Engineer: Which surface does this minibinder cover? The target is a PWI domain-containing protein from Platyhelminthes.

Target sequence: MEQRAAKPTLSWLPPSATSSQKPLPPPPEEPHVSRLSTAEKKAVIKRIIEQIPTAKEDLFAYPIDWAIVDSEFVNTRIRPWVDKKIVAYIGESEATLSNFICEQVLEHNPPTKILTEIAMVLDEEAEVFVVKMWRLLIYVIAEKKLGLSV

Starting binder: RRRARRYRREIRRYQKALSSAQARELFRRLEARRRAFRRAAASGSGSGSSSSSMSVFSSEDRRFLFIYFRVLYLRRKVRKELAA

Backbone model:
Amino acid sequence: MEQRAAKPTLSWLPPSATSSQKPLPPPPEEPHVSRLSTAEKKAVIKRIIEQIPTAKEDLFAYPIDWAIVDSEFVNTRIRPWVDKKIVAYIGESEATLSNFICEQVLEHNPPTKILTEIAMVLDEEAEVFVVKMWRLLIYVIAEKKLGLSV
Amino acid sequence: RRRARRYRREIRRYQKALSSAQARELFRRLEARRRAFRRAAASGSGSGSSSSSMSVFSSEDRRFLFIYFRVLYLRRKVRKELAA
């Protein structure tokens, strides 16, 4: 009944993930690590930001690539911003509240649902918080999909 | 100022709700979990993934947690009003 649906994630790592005993392979595909100059990266970032909707209705309707949004992504890219905003709103860090917010994002909840719940704490400031969080989410997804390291 | 009195009245009401036996037990459990998590992280042997997760809280516990978060927010608003 509970067959572990072990559709194992393919191991994209090479068979020997650490050191290889074959010193002769050419350098790996270094070109795809960072193809862009600093100026080109800045221009791409500027274009990403300009494409993010400014109106709340358009922003919340913007399609999210949820396949990008996993635990590591949220904890490295979203949580630091969330923690900073919580300190700004309530004067101290509060891990349980920060975790609640990050879990809402990780669970792919729609922003209107998250807004309804955050409003119980932040009242009218909840909208600004969720709008900014959604702009950040869209930006960081786009940044990751384009391979930008910053 | 003019808002601070309203905020203080709201804080007092919520703090009364948070002084119930149910709320005190919740916060006792939360603090114990946070201490256990800190000890595990310090020793490097903690499984550490969900010690602060909201999934471990019942819906009634979540209600008390949100009231508490609201009190923290309102206290910050009062401090801002007094500093202005």

Analyst: It covers a mixed hydrophobic and acidic patch of helices and loops between target Ala88 and Glu125, mainly using its third helix and the preceding loop. Below, residues numbered 88 or higher are the target's, and the rest are the binder's. All structures and binding changes here are computed, and none has been checked by measurement.

Engineer: With the starting binder as the parent sequence, what does R70I do?

Analyst: It is predicted to be strongly deleterious. Arg70, in the third helix, hydrogen-bonds to the Val121 backbone and forms a salt bridge with Asp123. Isoleucine can do neither, which may be why no reliable binding pose emerges.

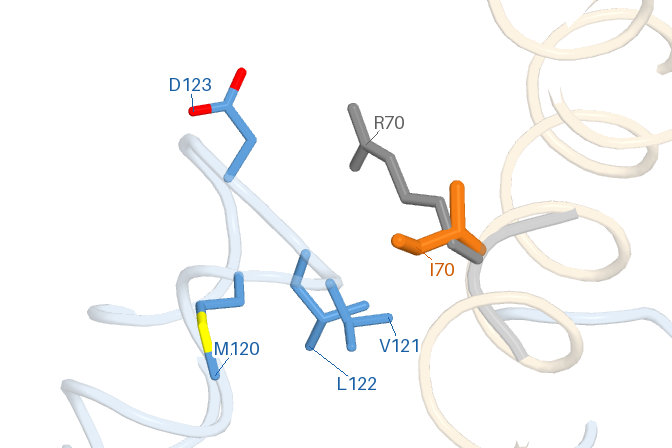
R70I near target Val121 and Asp123, with the old side chain gray, the new one orange and target residues blue. Only one of the repeated predictions is pictured each time, with dashes for its possible hydrogen bonds; the text counts only contacts that most of the models share.

Engineer: And L72V, in the same helix?

Analyst: The modelled interface deteriorates. Valine still rests against Ile90, but being shorter and branched near the backbone, it may fit less well than leucine. Ser52 also loses its backbone hydrogen bond to Asn99.

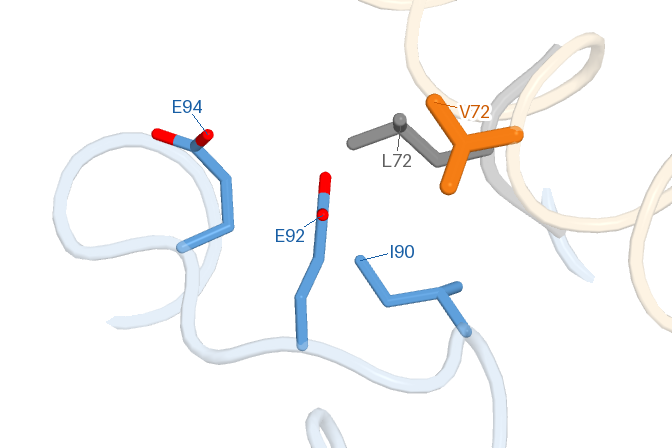
L72V beside target Ile90, Glu92 and Glu94.

Engineer: What about S53E, Y73M and R76M together?

Analyst: They are expected to reduce affinity. Tyr73 lies against Tyr89, Val121 and Leu122, hydrogen-bonding to Glu125 and the Leu122 backbone; methionine offers only nonpolar contact with Ile90 and Leu122. Met76 keeps arginine's packing, and Glu53 in the loop bonds to Asn99. Losing the tyrosine is a plausible cause, though it isn't isolated.

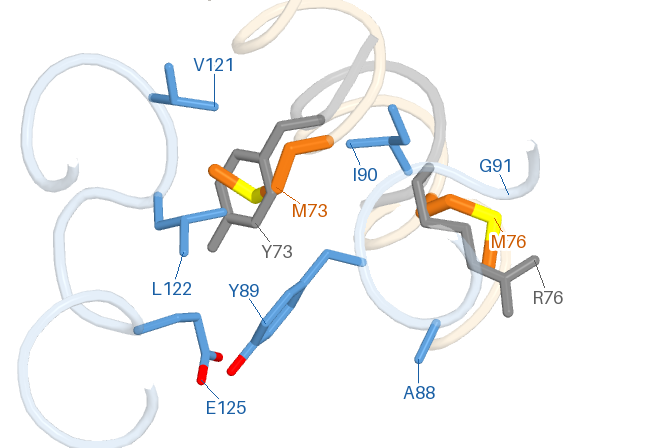
Y73M and R76M with target Tyr89, Ile90, Leu122 and Glu125.

Engineer: How do S52N, M54A and L72I fare?

Analyst: Predicted binding is greatly impaired. Asn52 loses the bond to Asn99, and Ala54 gives up methionine's packing on Phe100 and its backbone bond to Glu103. Ile72 still meets Ile90, but the binder shifts, and Tyr73 and Arg76 leave Tyr89. A loosened loop may contribute.

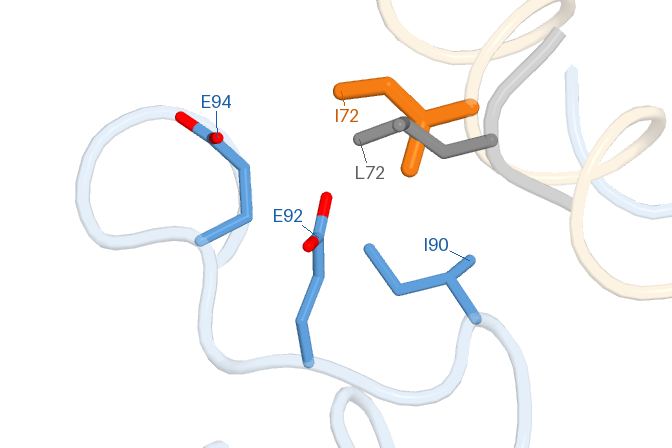
L72I next to target Ile90, Glu92 and Glu94.

Engineer: What happens with F66I, Y73P and R79E?

Analyst: The modelled interface deteriorates severely, leaving no trustworthy pose. Phe66's ring covers Phe100, Met120 and Val121, and isoleucine is smaller. Proline removes Tyr73's ring and hydroxyl and probably disrupts the helix. Arg79 only grazes Ile90 and Gly91. The individual effects can't be separated.

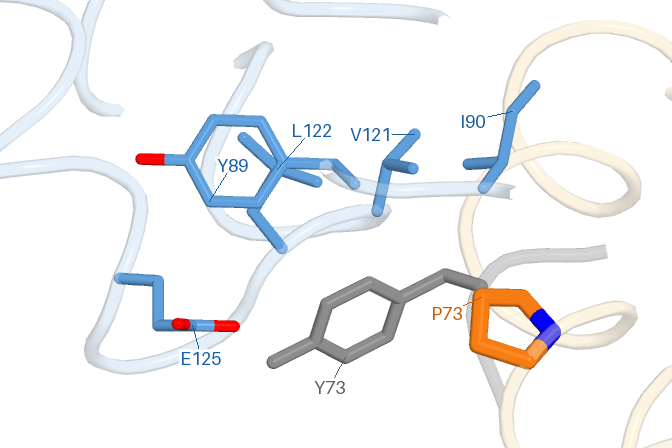
Y73P laid onto the earlier design's pose, near target Tyr89, Leu122 and Glu125.

Engineer: What about S52P, S53R and F69W?

Analyst: This design is predicted to be beneficial and becomes the parent sequence. Trp69 keeps phenylalanine's contacts with Thr96, Leu97 and Val121, trades Glu94 for Phe100, and hydrogen-bonds to Thr96. The larger ring seems to suit this hydrophobic patch. Pro52 only brushes the target, Arg53 packs against Glu103 where serine bonded to it, and Leu30 and Ser51 now meet Thr96. No single mutation can be credited.

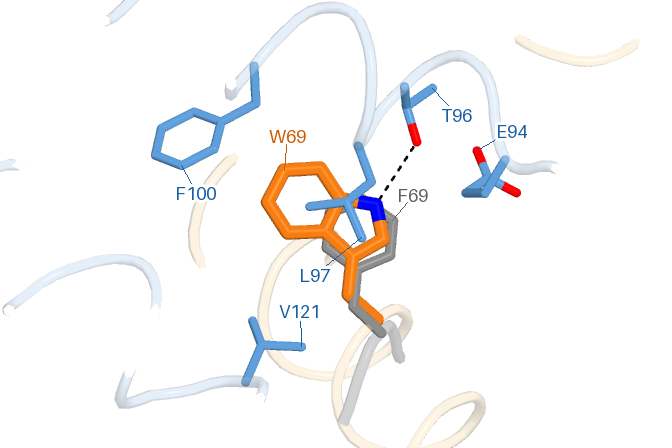
F69W among target Thr96, Leu97, Phe100 and Val121.

Engineer: And L26A, R53S and F66Y on that parent sequence?

Analyst: A large drop in affinity is expected. Tyr66 hydrogen-bonds to Glu117 but loses phenylalanine's contact with Val121, so the hydroxyl may draw the ring out of place. Ser53 hardly reaches Glu103, and Leu30 and Ser51 leave Thr96. Position 26, in the second helix, has no lasting target contact either way, but could affect the fold.

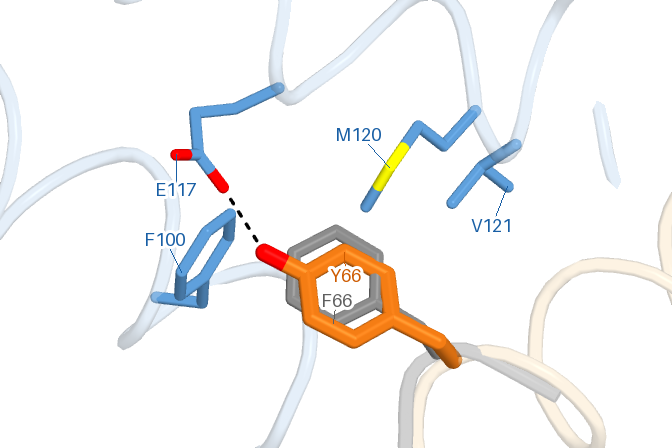
F66Y with target Phe100, Glu117, Met120 and Val121.

Engineer: What does W69K do?

Analyst: It is predicted to impair binding drastically, and no dependable pose remains. Lysine replaces a broad ring with a thin, charged chain, probably a poor partner for Leu97, Phe100 and Val121.

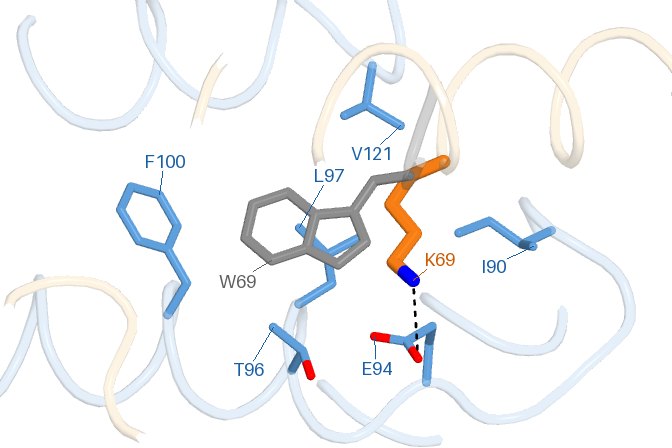
W69K facing target Thr96, Leu97, Phe100 and Val121.

Engineer: How about S50T, S55K and R70Q?

Analyst: The combination is predicted to be highly deleterious. Gln70 just skims Met120 and Val121, lacking arginine's backbone bond and Asp123 salt bridge. The loop mutations remove faint contacts with Ala95 and Glu103. As with R70I, losing arginine looks costly, even though Arg53 now pairs with Glu103.

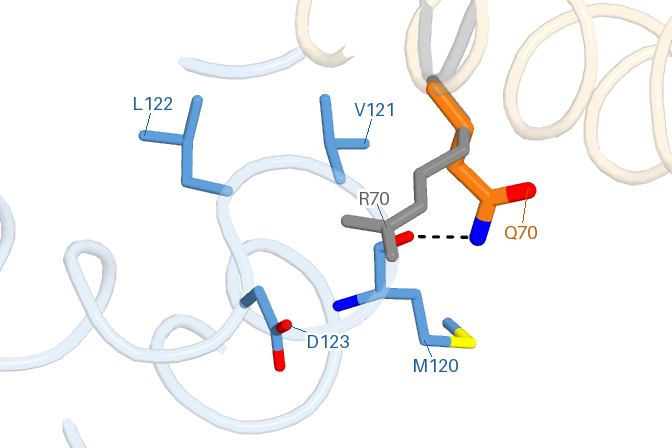
R70Q near target Met120, Val121 and Asp123.

Engineer: What does S51A do in the loop?

Analyst: The modelled interface improves, so this mutation joins the parent sequence. Alanine keeps the packing against Ala95 and Thr96 and the backbone bond to Asn99. Serine's side-chain bonds to Ala95 and Asn99 disappear, as does Tyr68's bond to Glu94. The contacts don't explain the gain, though a methyl group may be easier to bury than a hydroxyl.

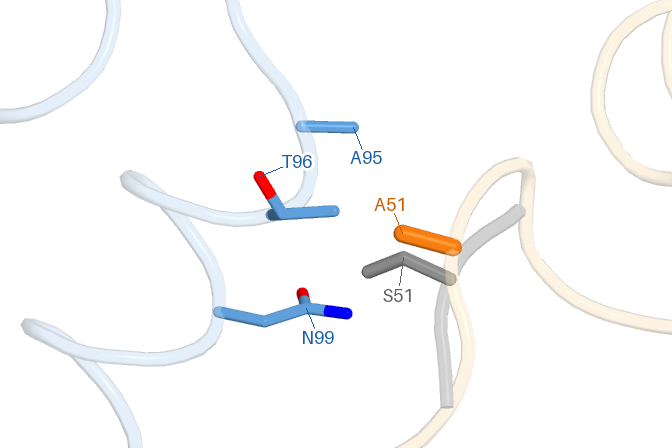
S51A against target Ala95, Thr96 and Asn99.

Engineer: And R34H, R70K and R76N?

Analyst: They are expected to reduce affinity sharply. His34, in the second helix, makes new contacts with Glu94 and Thr96, while Ala51 and Leu65 leave Thr96. Lys70 keeps the Asp123 salt bridge but loses the Val121 backbone bond, so charge alone may not suffice there. Asn76 bonds to the backbone of Ala88 and Tyr89.

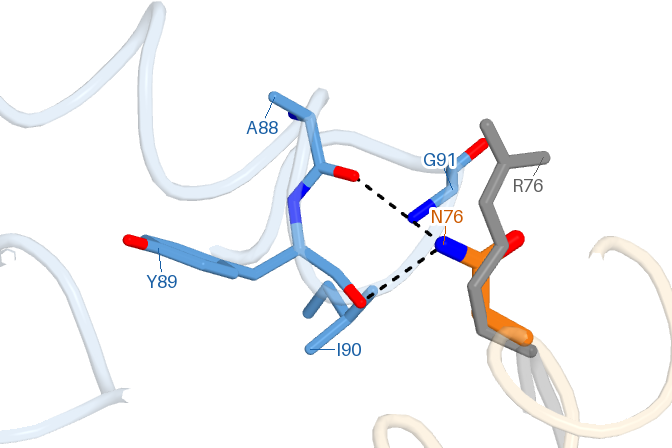
R76N beside target Ala88, Tyr89, Ile90 and Gly91.

Engineer: What about R76N alone?

Analyst: It is predicted to be neutral, and the parent sequence stays. Asparagine loses Gly91 but still lies against Tyr89 and Ile90, adding a bond to the Tyr89 backbone. The previous loss therefore probably involves R34H, R70K or both.

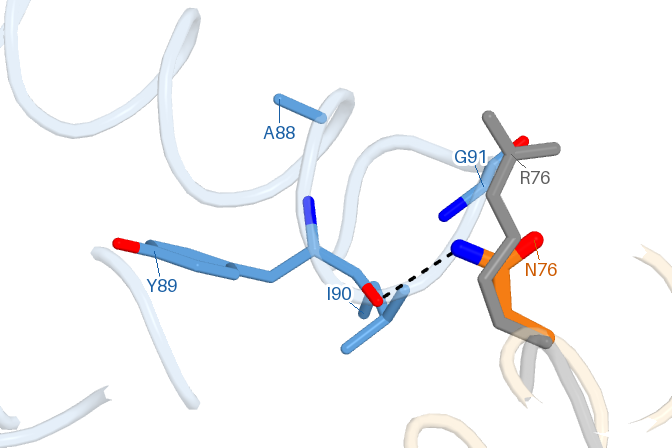
R76N with target Ala88, Tyr89, Ile90 and Gly91.

Engineer: What does F37L do in the second helix?

Analyst: It is predicted to impair binding. Neither side chain keeps contact with the target, so the contacts offer no explanation. Phenylalanine may support the binder's own fold.

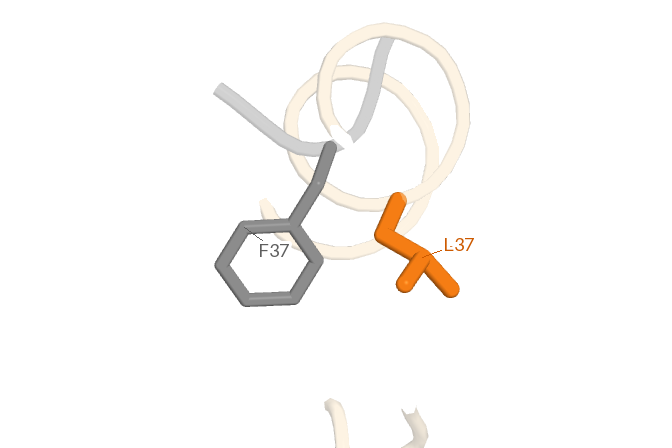
F37L, with no target residue close enough to be drawn.

Engineer: How do L72M, R76L and K80R fare?

Analyst: The modelled interface is about as good as before, so they aren't carried forward. Met72 extends from Ile90 to Glu92 and Glu94, and Arg80 bonds to the Ala88 backbone that lysine only grazes. Leu76 matches arginine's packing on Tyr89, Ile90 and Gly91, suggesting that charge is dispensable there.

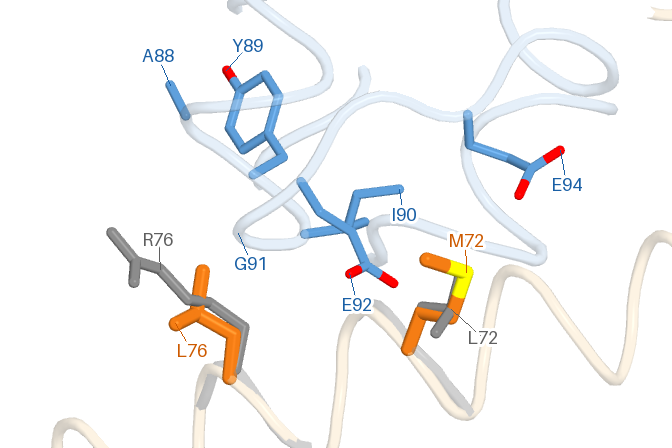
R76L and L72M along the target stretch from Ala88 to Glu94.

Engineer: And L72M by itself?

Analyst: No real change in affinity is expected, and leucine stays. Methionine keeps Ile90 and adds Glu92. Given the valine result, reaching Ile90 with a longer nonpolar chain may be what counts.

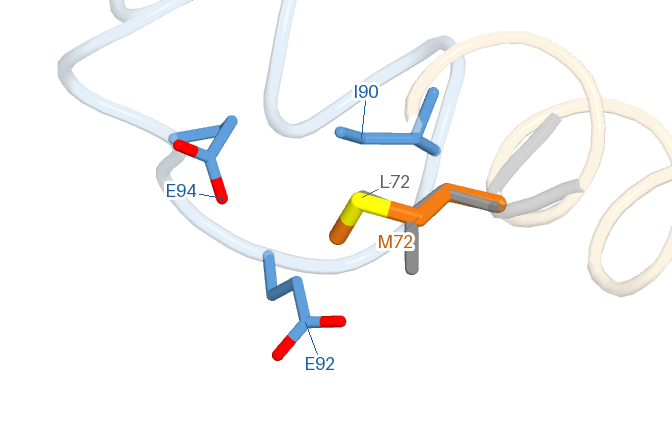
L72M near target Ile90, Glu92 and Glu94.

Engineer: What happens with L30F?

Analyst: The predicted effect is deleterious. Leu30 reaches Thr96 from the second helix, whereas phenylalanine has no stable target contact. Ala51 also loses Ala95, Thr96 and Asn99, while Met54 moves onto the latter two. The bulkier ring may displace the loop.

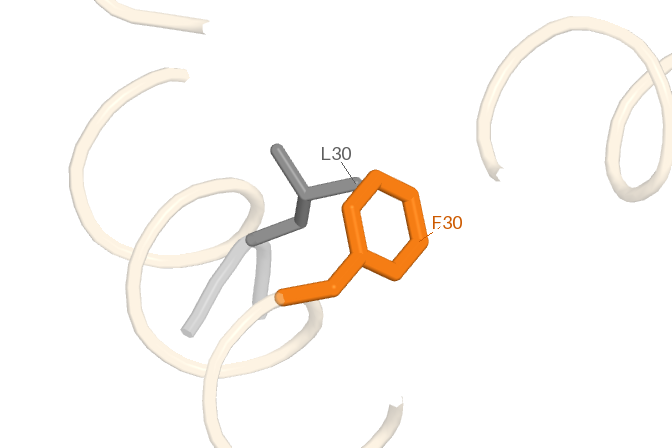
L30F with the old binder laid onto the new pose and no target residue near enough to be drawn.

Engineer: What about P52E?

Analyst: The modelled interface gets worse. Both residues make a backbone bond to Asn99, so the contacts don't account for it. Proline may stiffen the loop, or glutamate may be unwelcome near this acidic surface.

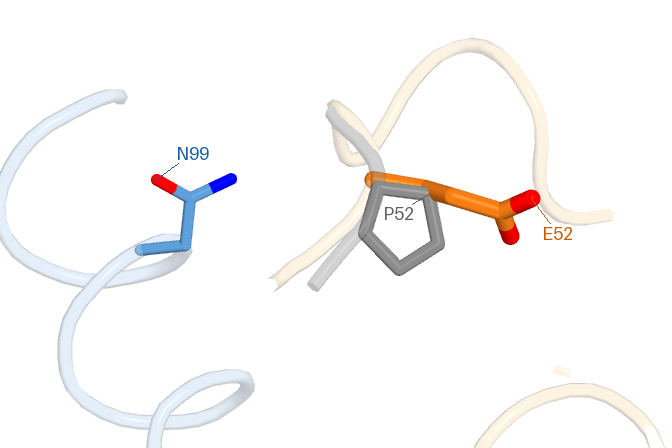
P52E beside target Asn99.

Engineer: And L30Y, F66K and Y68H?

Analyst: Together they are expected to reduce affinity. Tyr30 loses Thr96, as Phe30 does. Lys66 forms a salt bridge with Glu117 and keeps Met120, but gives up Phe100 and Val121. His68 bonds to Glu94, which tyrosine only brushes. The new polar contacts apparently fail to offset the lost packing.

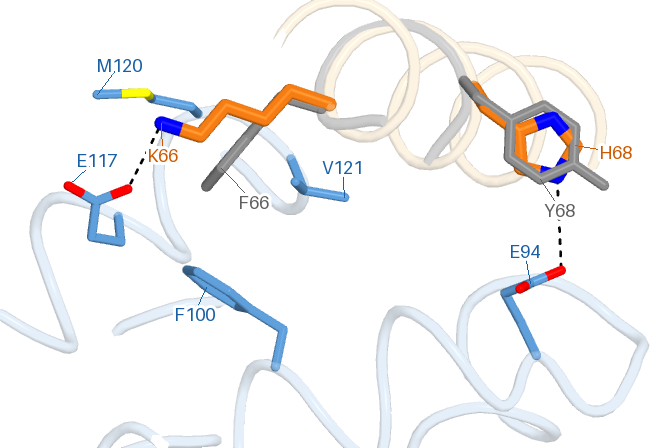
F66K and Y68H with target Glu94, Phe100, Glu117, Met120 and Val121.

Engineer: Which design is best overall?

Analyst: The one carrying S51A, S52P, S53R and F69W. It is predicted to bind far better than the starting binder, with a confidently modelled interface.

Final binder: RRRARRYRREIRRYQKALSSAQARELFRRLEARRRAFRRAAASGSGSGSSAPRMSVFSSEDRRFLFIYWRVLYLRRKVRKELAA

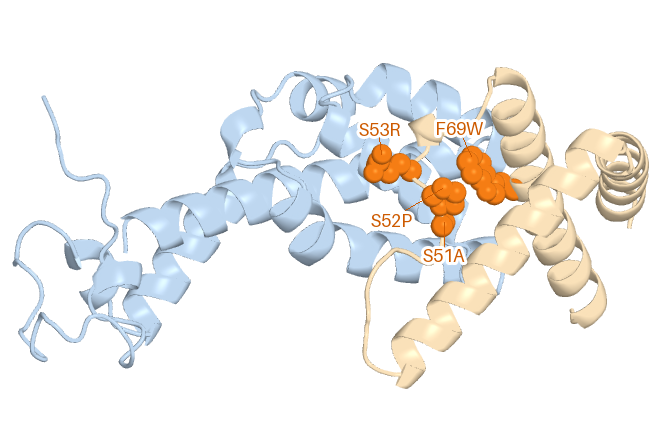
The whole final complex, with the target pale blue, the binder pale orange and side chains that differ from the start as orange spheres.

Engineer: So what does this target want from a binder?

Analyst: The predictions favor aromatic rings over the target's Leu97, Phe100, Met120 and Val121: tryptophan at binder position 69 and phenylalanine at 66. Beside them, they favor Arg70, which engages both the Val121 backbone and Asp123, and Tyr73, which combines packing with bonds to Leu122 and Glu125. Lys77 also pairs with Glu125. The support for Phe66 and Tyr73 comes only from combined mutations.

Near Ile90, leucine or methionine suits position 72, while 76 accepts arginine, asparagine or leucine. In the loop, the predictions favor small Ala51 and rigid Pro52 against Asn99, with Met54 on Phe100. In the second helix they favor Leu30, and Phe37 even without target contact.

They argue against replacing Arg70, putting lysine on the hydrophobic patch, an aromatic ring at 30, valine at 72 or glutamate at 52, and against trading nonpolar packing for extra polar bonds.